# Designing a nanobody against a Nonomuraea alpha/beta hydrolase

Our target is an alpha/beta hydrolase from Nonomuraea: MSGCFTEDDGKIFKHSGDLPGVITGDGPVGVVISYERRGSVCAWRPLSDRLVAAGYRVLLYVRGSSQFPEDATVAMGKRLAKEKGVKRLFLVGGSIGATTAVPAALRLEGKVAGVVALSGQISEENAARLTVPLLQIGSENDGYGGAADLARAHDAATKAADNQTMVIPGESLHASALFSSPHGEDVLDRVVAFMERHKG

Our starting nanobody, numbered sequentially along its chain, is: QVQLVETGGGLVQAGGSLRLSCAASGNISAIELMGWFRQAPGKQRELVAAITSKGIINYADSVKGRFTISRDNTKGSVYLQMNSLKPEDTAVYYCAAYARLGEGADLEYWGRGTQVTVSS

All structures and binding effects here are model predictions, so experiments might tell a different story.

## Around the target's F68

Let's begin with Y98D, in the binder's CDR3, where the tyrosine rests against the target's F68, P69 and I96. Computed binding drops sharply, and the starting nanobody remains our incumbent, the design to beat. The variant cannot be placed reliably on the target, so we have no new contacts to inspect. Presumably a short, charged side chain is a poor partner for this nonpolar patch.

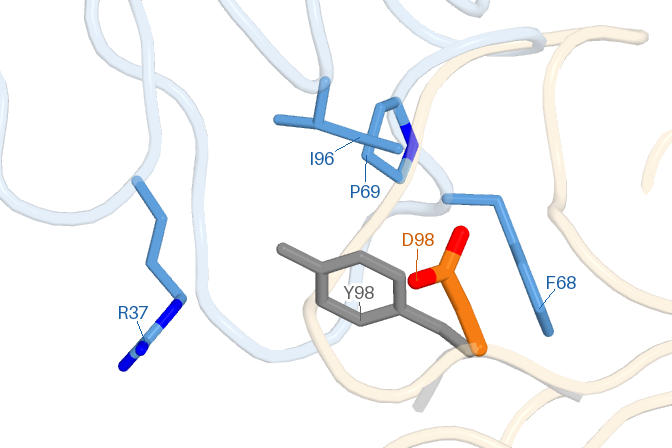
Y98D laid onto the earlier pose, with the old side chain gray, the new one orange, and target residues R37, F68, P69 and I96 blue. Only one of the repeated predictions is pictured each time, with dashes for its possible hydrogen bonds; only those that persist from model to model count as bonds in the text.

Now consider A50L/T52D/G102N. In CDR2, A50 touches the target's F68 and T52 its S66, while G102 in CDR3 makes a backbone hydrogen bond to target R37. The combination is expected to reduce affinity greatly, and we set it aside. Again no trustworthy pose emerges. Crowding beside F68 is one possibility, but this design cannot tell us which replacement is responsible.

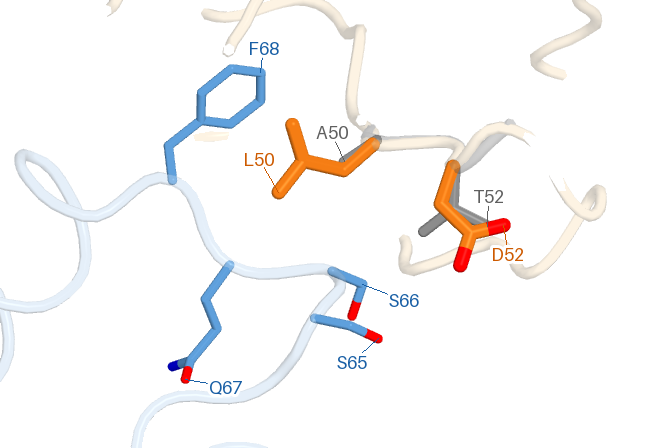
A50L and T52D overlaid on the earlier pose, beside target residues S65 through F68.

## CDR3 near the target's S95 and I96

Our next replacement is L107K. The binder's leucine only grazes the target's I96, T99, Q121 and Y144. Computed binding goes up by a large margin, making this the incumbent. The lysine just brushes I96, and elsewhere binder T52 picks up target S65. Those contacts hardly explain so large a gain, though lysine may suit a position where leucine is poorly buried.

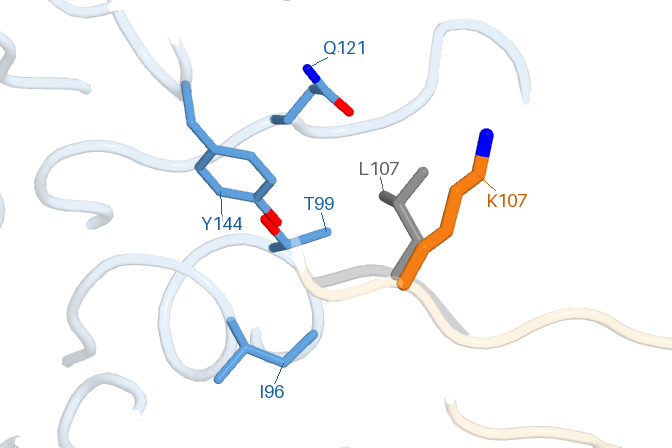
L107K with the target's I96, T99, Q121 and Y144.

On that background comes G104F, at a glycine whose backbone hydrogen-bonds to target S95. This is computed to be favorable, and we carry it forward. The ring lies against target H174, and the backbone of binder E103 bonds to target R37, while the S95 bond and T52's contact with S65 disappear. An aromatic ring probably helps by covering surface that glycine cannot reach.

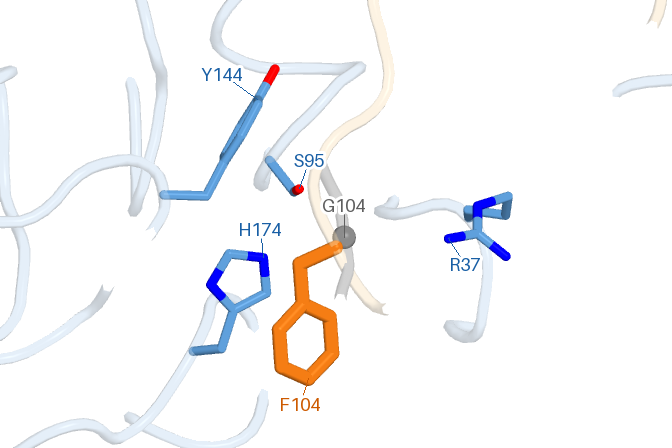
G104F among target residues R37, S95, Y144 and H174.

## CDR2 and CDR1 along the target's S66

Moving to CDR2, we have I56T, where the isoleucine skims target S66. Computed binding is essentially unchanged, so the incumbent stays. Threonine skims the same serine, and binder T52 regains target S65. Position 56 seems too peripheral for this exchange to matter.

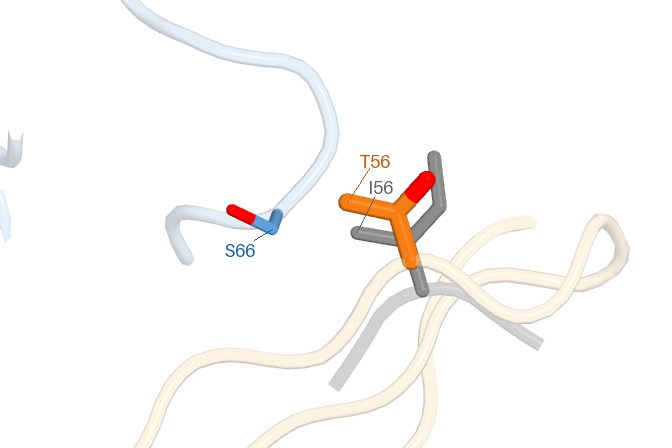
I56T beside the target's S66.

What about L33F, in CDR1? This leucine nestles against the target's S66, Q67 and F68. The replacement is computed to be strongly unfavorable, and leucine stays. Yet phenylalanine keeps those partners and adds S65, while binder Q44 gains a hydrogen bond to the backbone of target R107. The contacts don't account for the loss; perhaps the larger, rigid ring fits this loop awkwardly.

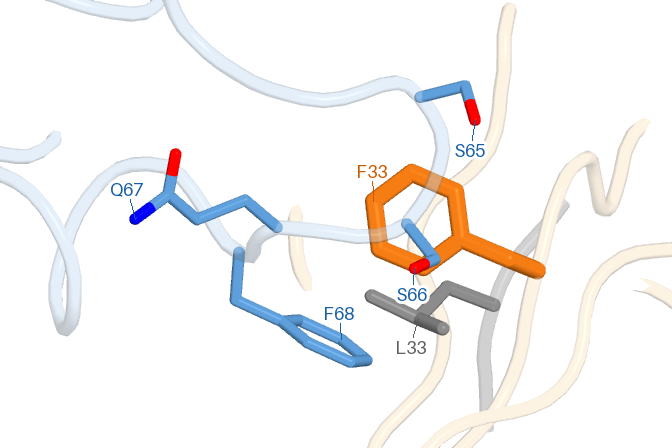
L33F against target residues S65, S66, Q67 and F68.

## Between the target's R37 and F68

Here is G102N by itself, at the glycine whose backbone bonds to target R37. Expected affinity holds about level, and we keep glycine. Asparagine has only a glancing contact with R37, and binder E103 loses its backbone bond there too. In possible compensation, binder E32 forms a salt bridge with R37, and binder L47 and L101 meet target F68 and Y144, respectively. That casts suspicion on the CDR2 replacements in A50L/T52D/G102N, although the background has changed.

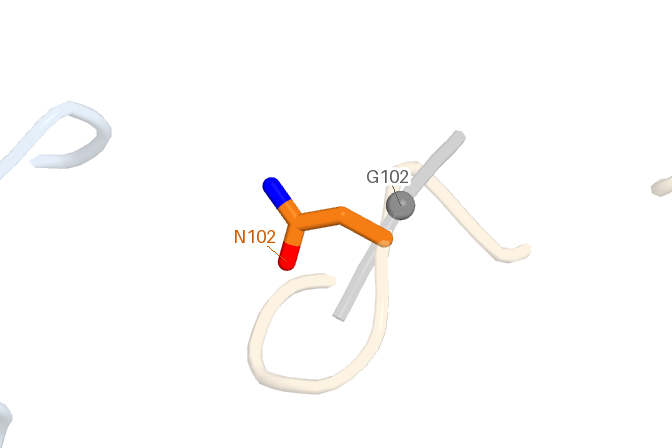
G102N, with no target residue near enough to be drawn.

Next we take M34I/Y98K/D106Y. Binder M34 scarcely reaches target F68, and Y98 covers F68, P69 and I96. Binder D106 touches target R37 and I96, with a salt bridge to R37 and a backbone hydrogen bond to Y144. Computed binding goes down steeply, so none of this is kept.

I34 remains marginal, K98 holds only P69, and Y106 keeps the packing but neither polar interaction. Binder L101 gains target Y144, while G102 lets go of R37 and F104 of H174. Recalling Y98D, we might suspect the charge at 98, but it isn't isolated here.

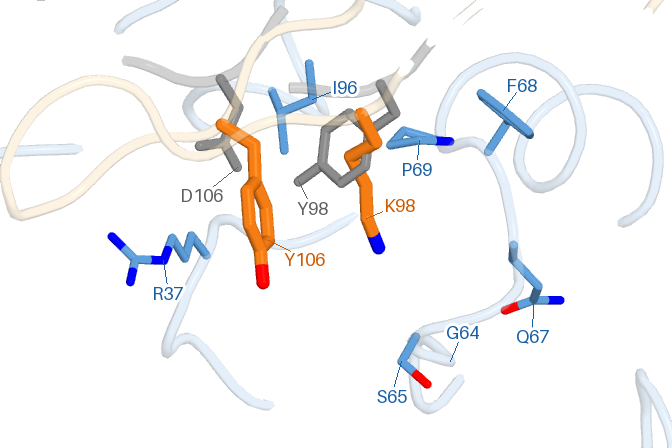
Y98K and D106Y near target residues including R37, F68, P69 and I96.

With Y98L we return to that same tyrosine, lying on target F68, P69 and I96. This replacement is expected to enhance affinity, and it joins the incumbent. Leucine retains F68 and P69. Elsewhere, binder E32 pairs with target R37, T52 meets S65 and L101 meets Y144, although G102 loses its bond to R37. The patch apparently prefers a nonpolar partner and has no need for a ring.

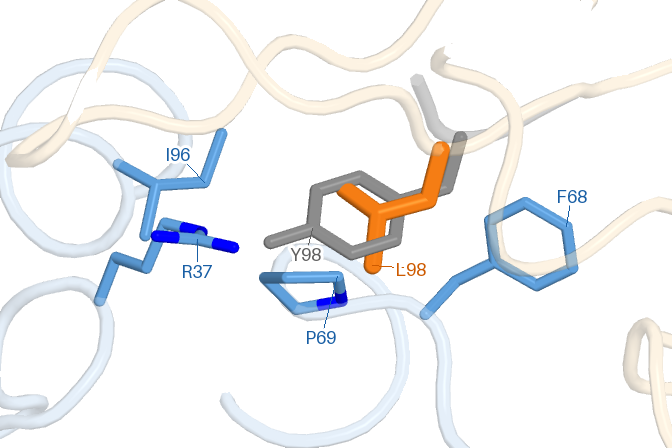
Y98L facing the target's R37, F68, P69 and I96.

Then comes M34L, at the methionine on the fringe of target F68. We see no real shift in computed binding, and methionine remains. Leucine makes similarly faint contact, which suggests that this side chain contributes little to the interface directly.

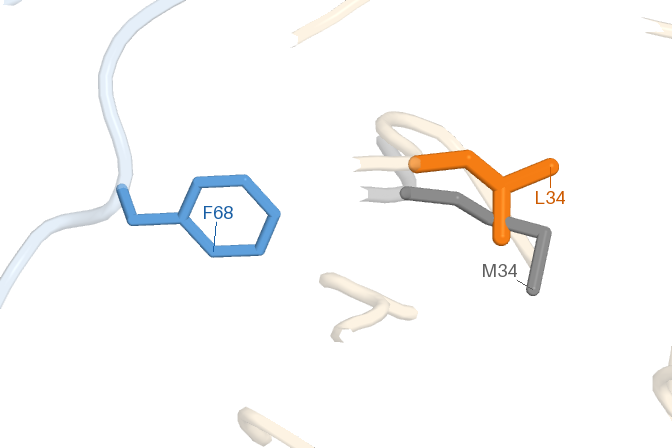
M34L near the target's F68.

Now take R100V/D106Y/E108D. Binder R100 presses against target R37, positive beside positive. D106 has its salt bridge to R37, its packing there and on I96, and its backbone bond to Y144. E108 lies on target F68 and P69 and hydrogen-bonds to the backbone of E70, close to that residue's negative charge. Together, the replacements raise computed binding, and all are carried forward.

V100 still touches R37, and Y106 rests on R37 and I96 without the aspartate's polar bonds. D108 gives up the glutamate's packing and hydrogen bond but stays near E70. Meanwhile, binder L98 reaches I96, and the backbones of G102 and F104 bond to R37. Relief of repulsion at R37 is a plausible reason, but we cannot credit any single replacement. Notice that D106Y has now appeared in both a predicted loss and a predicted gain.

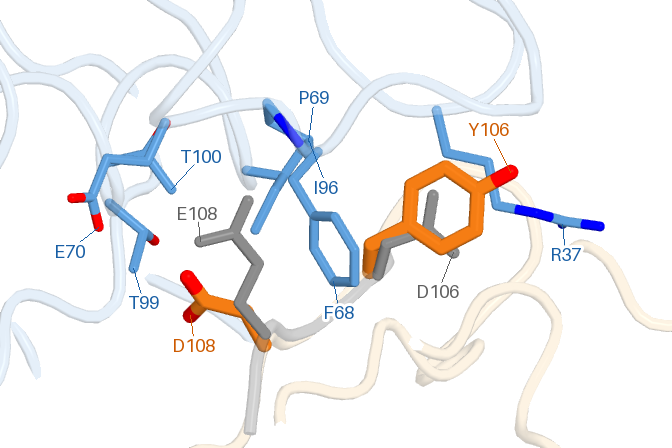
E108D and D106Y with target residues including R37, F68, E70 and I96.

## The CDR2 edge

I56T comes up again in this new setting, where the isoleucine lightly brushes target S65 and S66. The effect is computed to be neutral, leaving the incumbent in place. Threonine grazes only S66, consistent with a position at the rim.

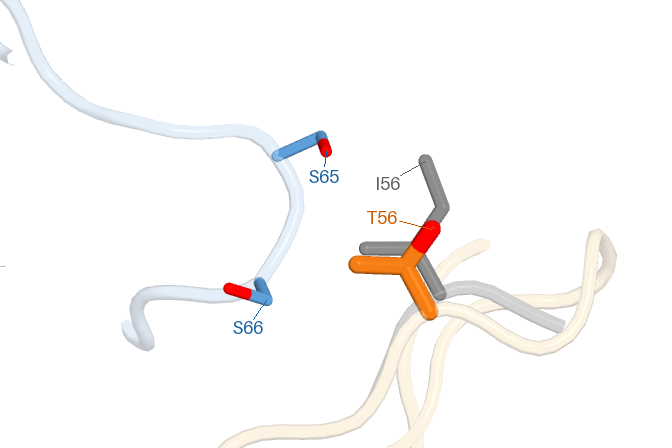
I56T alongside the target's S65 and S66.

## CDR3 around the target's R37 and Y144

Consider A96G/L101I/Y106R. Binder A96 sits against target F68, L101 touches Y144 and bonds to it through the backbone, and Y106 lies on R37 and I96. This design is expected to reduce affinity, and we leave it behind.

Glycine hardly reaches F68, although binder W110 now contacts it, and I101 keeps its packing without the hydrogen bond. R106 retains the tyrosine's partners and adds a backbone bond to Y144, but brings positive charge near target R63. Either that repulsion or the missing alanine methyl could contribute.

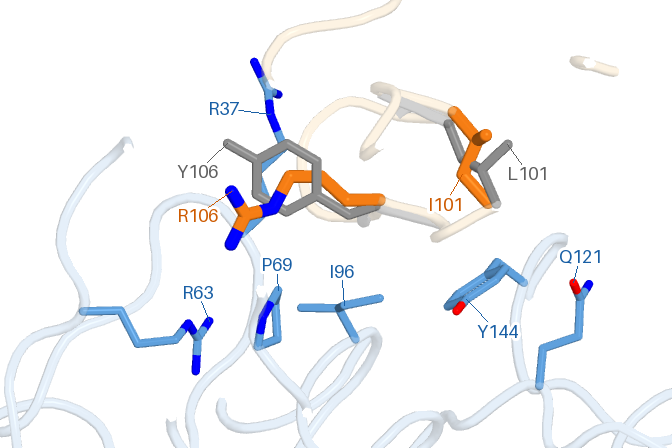
Y106R and L101I amid target residues including R37, R63, I96 and Y144.

F104Y adds a hydroxyl to a ring that, in the incumbent, now leans on target R38, with its backbone bonded to S95 and to the backbone of R37. Computed binding barely moves, so phenylalanine stays. Tyrosine reproduces these contacts, and its hydroxyl seems to offer nothing extra.

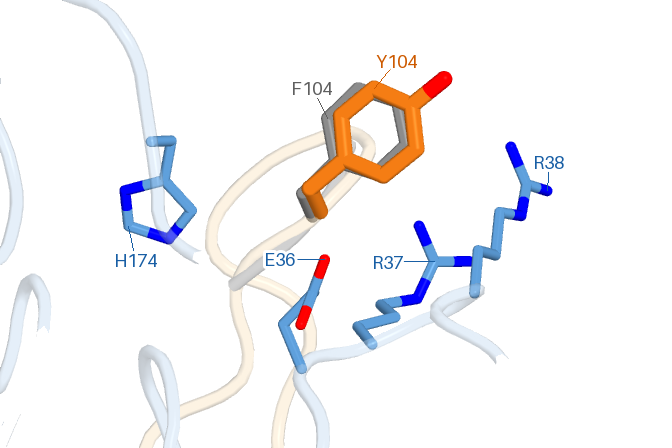
F104Y with the target's E36, R37, R38 and H174.

And L101I alone? The leucine has both packing and a backbone hydrogen bond with target Y144. Predicted affinity stays much the same, as does our incumbent. Isoleucine preserves the packing and drops the bond, which therefore looks dispensable. This points toward A96G, Y106R or the combination as the source of the earlier loss.

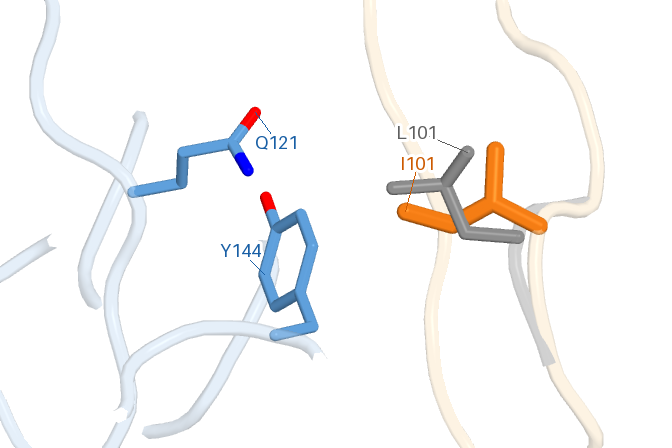
L101I beside target residues Q121 and Y144.

## The whole interface

The best design overall carries Y98L/R100V/G104F/D106Y/L107K/E108D, and its computed binding is far above that of the start, with a confidently predicted interface.

Its sequence is: QVQLVETGGGLVQAGGSLRLSCAASGNISAIELMGWFRQAPGKQRELVAAITSKGIINYADSVKGRFTISRDNTKGSVYLQMNSLKPEDTAVYYCAALAVLGEFAYKDYWGRGTQVTVSS

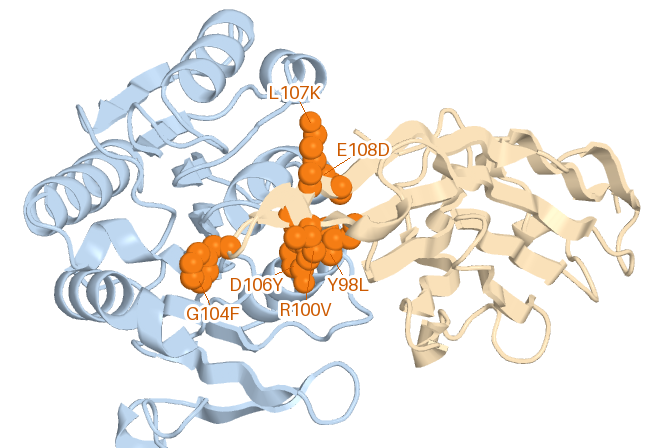
The final complex, with the target pale blue, the binder pale orange and side chains that differ from the start as orange spheres.

So what does this target want? Around its F68, P69 and I96, the predictions favor nonpolar side chains of modest size: leucines at binder positions 33 and 98 and alanines at 50 and 96, supported by framework F37. They disfavor phenylalanine at 33, aspartate at 98, and probably lysine there too.

Around target R37, the favored design offers a salt bridge from E32, backbone hydrogen bonds from residues 102 through 104, and uncharged packing from V100 and Y106, whose benefit is seen only together with D108. Arginine at 100 or 106 looks best avoided, given the target's own arginines nearby. The framework salt bridge from binder R45 to target E70 is present at both start and finish, though its importance is untested.

The predictions also favor an aromatic ring at binder position 104, leucine or isoleucine at 101 against target Y144, and, strongly, lysine over leucine at 107, despite how little that residue touches. The replacements tried singly at 34 and 56 make little predicted difference.